Nanobody variants against a bacterial tetratricopeptide repeat protein

The target is a bacterial tetratricopeptide repeat protein, possibly a single domain of it.

Target sequence: MDPEDLADEYVRKADTLAAAKRYEEALGVYDMAVGVYPDCTEAWTGKGNVLRLQGKRREALECVESALEIGLSPVAETLRDILVDELRREGVIR

Starting nanobody: QVQLQESGGGLVQAGGSLRLSCAVSGSLFSFNIMGWYRQAPGKQREFVASINSGGNTLYRDSVKGRFTISRDNAKNTVYLQMNSLKPEDTAVYYCNALRFLGGGGGGFEVYWGQGTQVTVSS

Predicted complex (target, then binder):
Amino acid sequence: MDPEDLADEYVRKADTLAAAKRYEEALGVYDMAVGVYPDCTEAWTGKGNVLRLQGKRREALECVESALEIGLSPVAETLRDILVDELRREGVIR
Amino acid sequence: QVQLQESGGGLVQAGGSLRLSCAVSGSLFSFNIMGWYRQAPGKQREFVASINSGGNTLYRDSVKGRFTISRDNAKNTVYLQMNSLKPEDTAVYYCNALRFLGGGGGGFEVYWGQGTQVTVSS
């Protein structure tokens, strides 16, 4: 199977786990996705959003920045805006 | 029952213009991202343009300067003004809307329209 296609399957599985609030399992499967295809933008954004839901906002921002280094991603840009806003409200940055 | 309905597609000669609309019904909430994607036969779906709730826009390089995305929050509608159309813009255009979930499951919700055909003849 093409590495990109395999990563897409992992992302779908991780999304399902995240929907069920099984966050640690979802993170593990997102990590499998980026492991087989490091340029999988959807895996980075999915991982970032699960980390955000866990309150790990700085770690989430790192995942979002990885997605943005790969290329154009409106999800990653919007998630970055949300995370920056949340971190400012917590007094962690700026 | 969130539903997205595209309209405004059709056949146009190269150099022409079209305005696509996407109306959202059945939603009691706003979306963090609304946008347009397109898919030509035999190709993967590709990003065209997006606008987030803060009004920030993002465009695929090949359409920048020719396409303009806008939204009317009162009508819960997103628009794509397409100018200087080229044959390579021929595709089915899909709108989507995305909402980030706070504290829920699944991370975010994505809703897709059924698509509208845009055909640009040379």

All structures and binding outcomes here are predictions, with no laboratory measurement behind them.

Variant 1. The nanobody substitution p.Leu58Glu, in CDR2, is predicted to be harmful relative to the starting design. Leu58 rests against target Leu72, Pro74 and Glu77, whereas the glutamate variant has no reliable binding pose. A negative charge probably suits neither the nonpolar surface nor the neighboring acid.

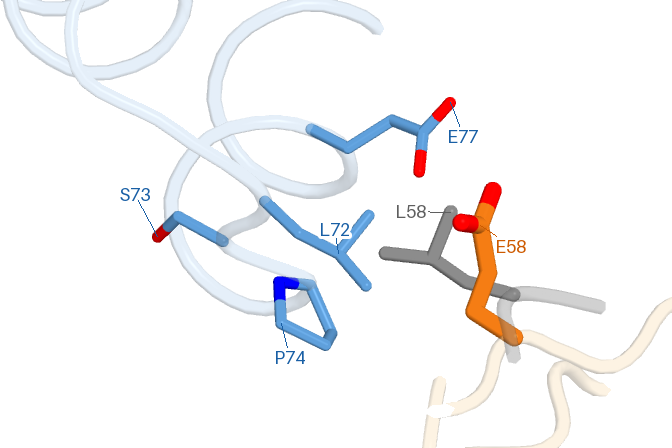
Binder p.Leu58Glu, with the old side chain in gray, the new one in orange, and target Leu72, Ser73, Pro74 and Glu77 in blue. Dashes in these pictures mark polar contacts in a single prediction; the text counts only contacts that most of the models share.

Variant 2. With p.Phe100Tyr in CDR3, predicted binding is weaker. Phe100 lies on a largely hydrophobic helical face formed by target Val75, Thr78, Leu79 and Ile82. The variant cannot be placed with confidence; its added hydroxyl may be costly to bury there.

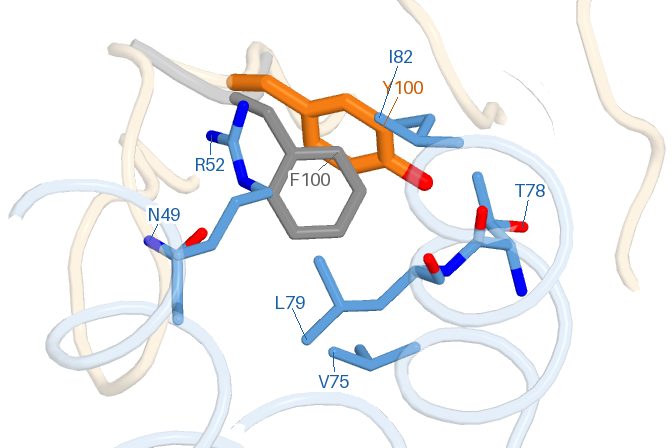
Binder p.Phe100Tyr, overlaid on the earlier pose, with target Val75, Thr78, Leu79 and Ile82.

Variant 3. The CDR3 substitution p.Gly107Lys is expected to hurt. Gly107 hydrogen-bonds to target Asn49 through its backbone, and lysine leaves the pose uncertain. Glycine permits backbone angles that other residues resist, which this bond may require.

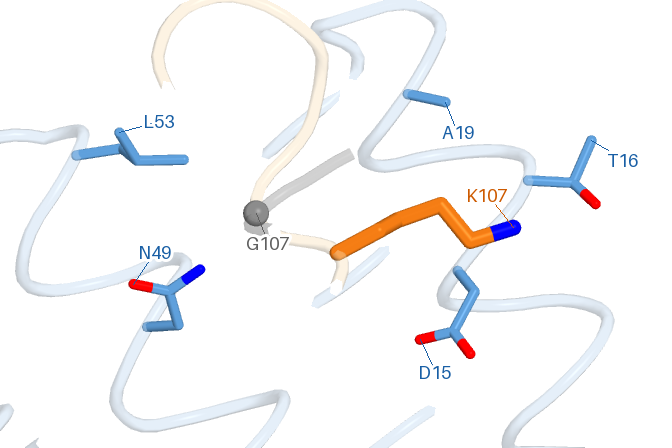
Binder p.Gly107Lys with target Asp15, Ala19, Asn49 and Leu53.

Variant 4. At the same position, p.Gly107His has a negative predicted effect. No dependable pose emerges to preserve the backbone bond to target Asn49. That such different side chains both fare poorly suggests a need for glycine's small size or flexibility.

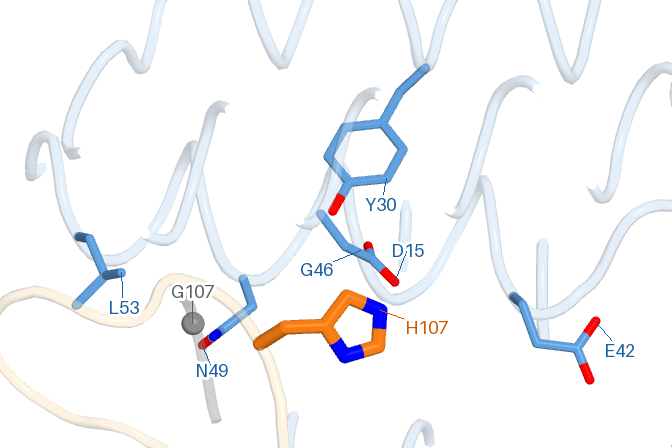
Binder p.Gly107His with target Tyr30, Glu42, Gly46 and Asn49.

Variant 5. In CDR2, p.Ser50Met is expected to reduce affinity. The small serine sits against target Pro74, which binder Ile33, Phe47 and Leu58 also touch. Methionine may overcrowd this cluster, though the variant's placement is too uncertain to show it.

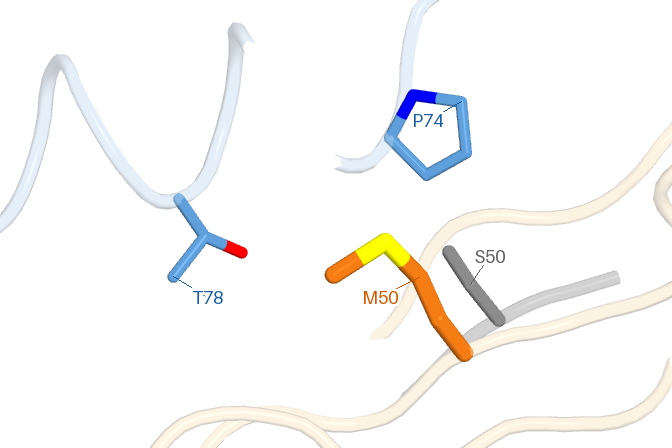
Binder p.Ser50Met with target Pro74 and Thr78.

Variant 6. The predicted effect of p.Gly105Asp in CDR3 is negative. Gly105 only grazes target Ala18, Ala19, Lys21 and Tyr23, and the aspartate variant has no trustworthy pose. Such faint contacts do not explain the result.

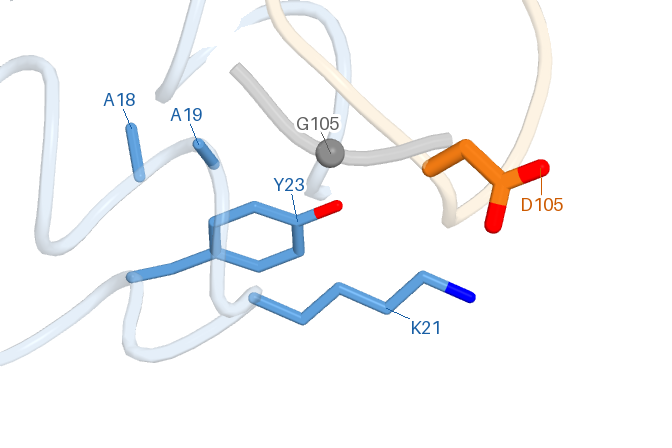
Binder p.Gly105Asp, overlaid on the earlier pose, with target Ala18, Ala19, Lys21 and Tyr23.

Variant 7. Back in CDR2, p.Leu58Ile is predicted to be harmless, with binding about unchanged. Isoleucine keeps leucine's contacts with target Leu72, Pro74 and Glu77, suggesting that hydrophobic character matters more here than branching. Elsewhere, binder Leu98 meets target Val75 and the binder Gly103 backbone bonds to target Tyr23, without net benefit. The starting design remains the current lead.

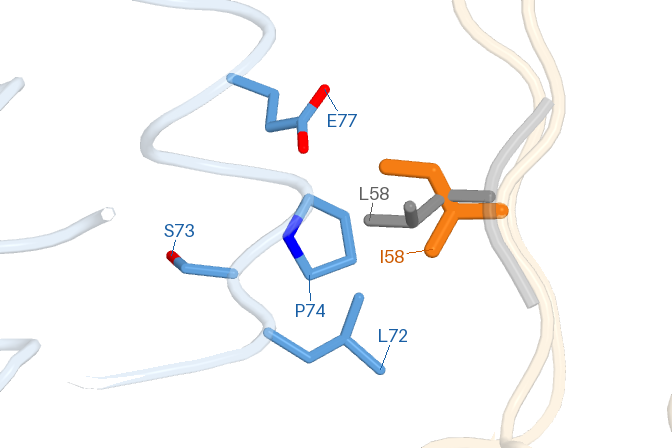
Binder p.Leu58Ile with target Leu72, Ser73, Pro74 and Glu77.

Variant 8. Predicted binding is weaker with p.Gly104Asn in CDR3. Gly104 makes only glancing contact with target Lys21, Tyr23 and Leu53, and asparagine leaves the complex poorly defined. The contacts offer no clear cause, though the loop's preferred shape may change.

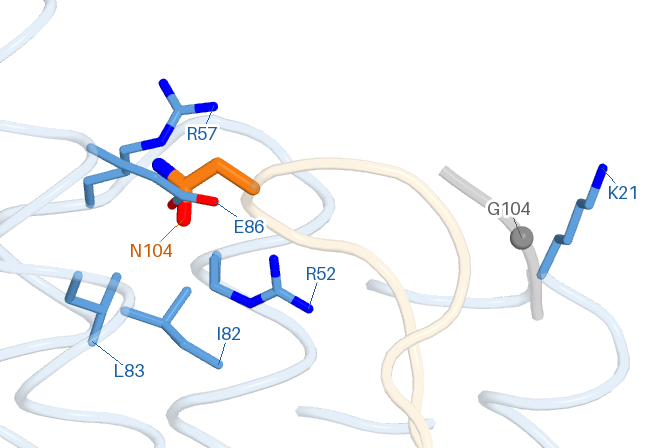
Binder p.Gly104Asn, overlaid on the earlier pose, with target Lys21, Arg52, Arg57 and Ile82.

Variant 9. The CDR3 substitution p.Leu101Ile is predicted to be neutral and is not carried forward. The Leu101 backbone hydrogen-bonds to target Arg52, while isoleucine merely brushes target Arg52 and Leu53. This particular bond therefore appears dispensable.

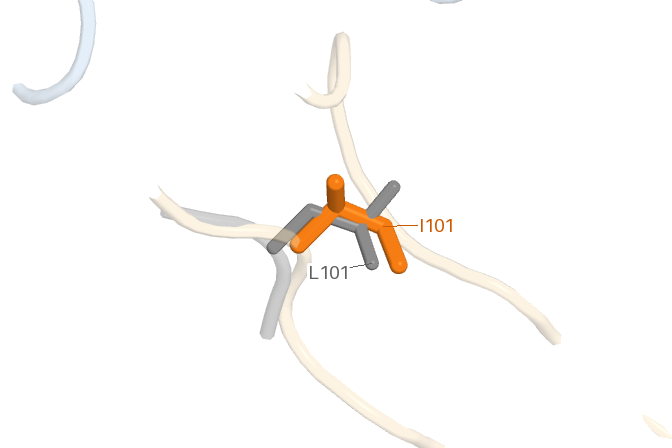
Binder p.Leu101Ile, with no target residue close enough to be drawn.

Variant 10. In the same loop, p.Gly104Val is expected to hurt. Glycine's light contacts with target Lys21, Tyr23 and Leu53 give way to an unresolved pose. Valine branches close to the backbone and may restrict the loop unfavorably.

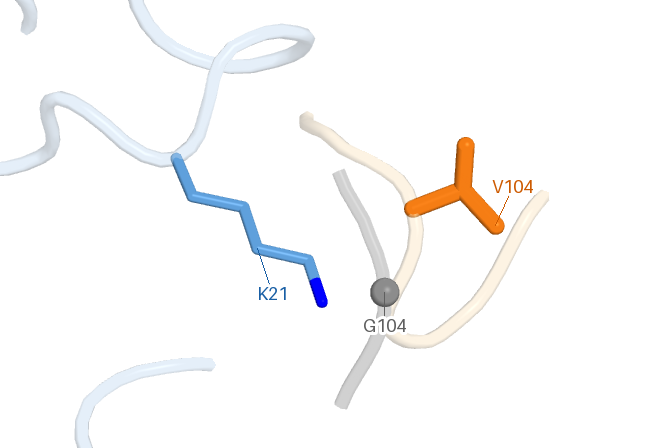
Binder p.Gly104Val with target Lys21.

Variant 11. The CDR2 substitution p.Asn56Thr is predicted to be helpful, and this variant becomes the current lead. Asn56 scarcely reaches target Asp81, but Thr56 hydrogen-bonds to it, a natural pairing of hydroxyl and carboxylate. Binder Asn52 also gains packing and a hydrogen bond with target Thr78, and binder Phe108 settles against target Val75. Threonine may thus seat the nanobody better along this helix.

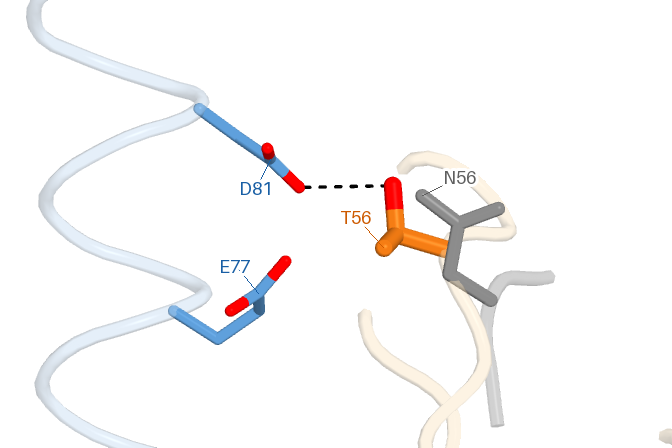
Binder p.Asn56Thr with target Glu77 and Asp81.

Variant 12. Made on the current lead, p.Thr56Glu is expected to reduce affinity sharply. It removes the hydroxyl suited to bonding with target Asp81, and no credible pose remains. Repulsion is a likely cause, since the new carboxylate would lie near target Glu77 and Asp81.

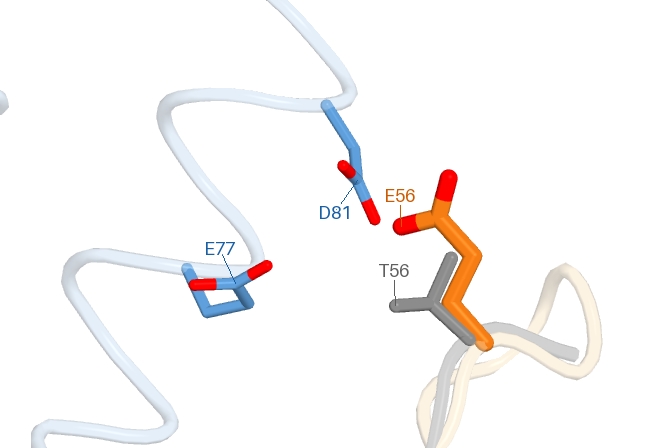
Binder p.Thr56Glu, overlaid on the earlier pose, with target Glu77 and Asp81.

Variant 13. For p.Ile33Val in CDR1, the predicted effect is negative. Ile33 fits against target Pro74, Val75 and Thr78, whereas the valine variant's position is uncertain. Being shorter by a carbon, valine may leave this central patch underfilled.

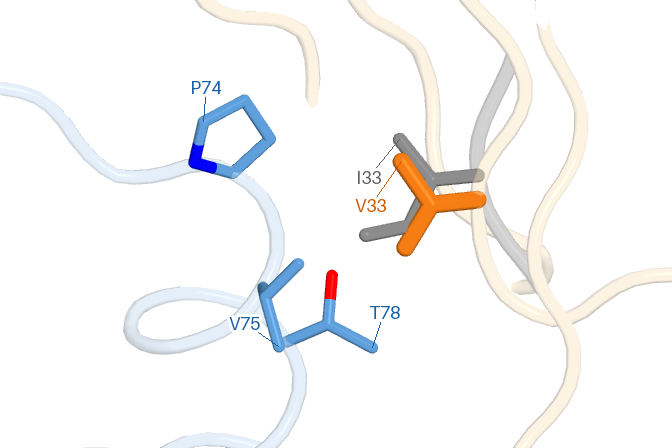
Binder p.Ile33Val with target Pro74, Val75 and Thr78.

Variant 14. In CDR3, p.Gly102Glu is expected to enhance affinity, and it joins Thr56 in the current lead. Gly102 has no consistent contact with the target, while Glu102 forms a salt bridge with target Arg52. The gain plausibly comes from this positively charged partner, in contrast to the acidic surroundings of binder positions 56 and 58.

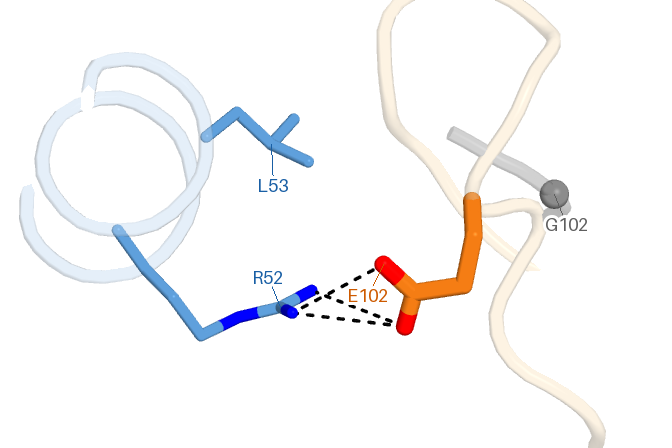
Binder p.Gly102Glu, with the earlier binder overlaid on the new pose, beside target Arg52 and Leu53.

Variant 15. The reversion p.Thr56Asn is predicted to be harmful, so threonine stays. In the current lead, Thr56 both bonds to target Asp81 and leans on target Glu77. Asparagine now makes the hydrogen bond too but lacks the packing, suggesting that threonine's advantage comes partly from its shape.

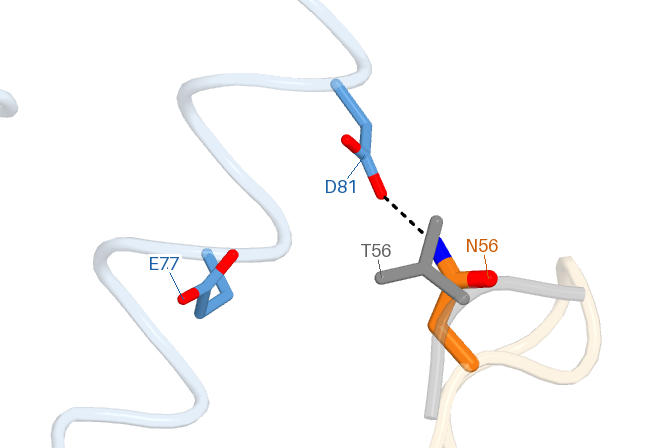
Binder p.Thr56Asn with target Glu77 and Asp81.

Variant 16. With p.Gly104Leu, predicted binding is much stronger, and the substitution enters the current lead. Gly104 by now only skims target Ala19. Leu104 packs against target Asn49 and hydrogen-bonds to it through the backbone, while the binder Gly103 backbone gains a bond to target Arg52. Binder Phe100 loses contact with target Val75, Leu79 and Ile82, so CDR3 appears to rearrange in a favorable trade. Leucine may fit because it is less polar than asparagine and branches farther out than valine. Those variants lacked Thr56 and Glu102, however, so the background could also matter.

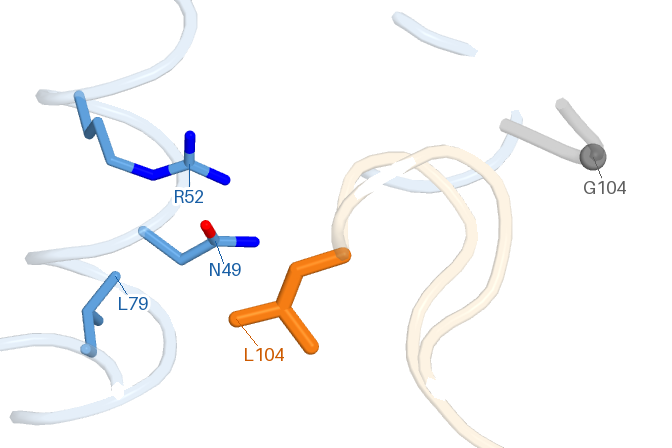
Binder p.Gly104Leu, with the earlier binder overlaid on the new pose, beside target Asn49, Arg52 and Leu79.

Variant 17. The adjacent substitution p.Gly105Trp has a strongly negative predicted effect. Like glycine, tryptophan only brushes target Ala18, Ala19 and Leu53, adding a faint touch on Asn49. Binder Leu104 loses its packing and backbone bond with target Asn49, and binder Gly103 loses its bond to target Arg52. The bulky ring probably displaces the loop, a cost that new packing between binder Asn52 and target Thr78 does not offset.

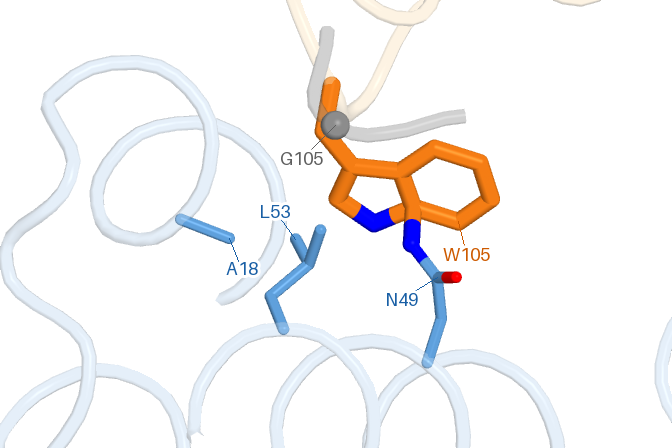
Binder p.Gly105Trp with target Ala18, Asn49 and Leu53.

The best design overall is variant 16, which carries p.Asn56Thr, p.Gly102Glu and p.Gly104Leu. Its predicted binding is much stronger than that of the starting nanobody, and its interface is modelled with confidence.

Final sequence: QVQLQESGGGLVQAGGSLRLSCAVSGSLFSFNIMGWYRQAPGKQREFVASINSGGTTLYRDSVKGRFTISRDNAKNTVYLQMNSLKPEDTAVYYCNALRFLEGLGGGFEVYWGQGTQVTVSS

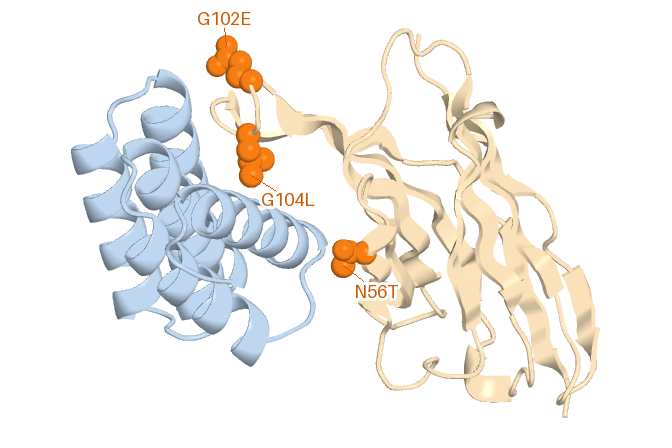
The whole final complex, with the target in pale blue, the binder in pale orange and side chains that differ from the start as orange spheres.

The predictions favor a binder that covers target Leu72 through Thr78 with closely fitting, mostly hydrophobic side chains. Binder Ile33, Phe47, Ser50 and Leu58 surround target Pro74, while binder Phe108 meets target Val75 and binder Phe100 meets target Thr78. Isoleucine is preferred to valine at 33, small serine to methionine at 50, and phenylalanine to tyrosine at 100, at least before CDR3 rearranges. Position 58 accepts leucine or isoleucine.

Near target Glu77 and Asp81, compact, neutral hydrogen-bonding groups are favored. Binder Asn52 bonds to target Thr78 and Asp81, and binder Thr56 combines a hydrogen bond with packing.

Toward target Asn49 and Arg52, the predictions favor leucine at binder position 104 and backbone bonds from positions 103 and 104. Glutamate at 102 is expected to help, although its salt bridge is not among the final design's main contacts. The substitutions to avoid are glutamate at binder positions 56 and 58, asparagine or valine at 104 in the starting background, and replacements of Gly105 or Gly107, where every side chain tried weakens predicted binding.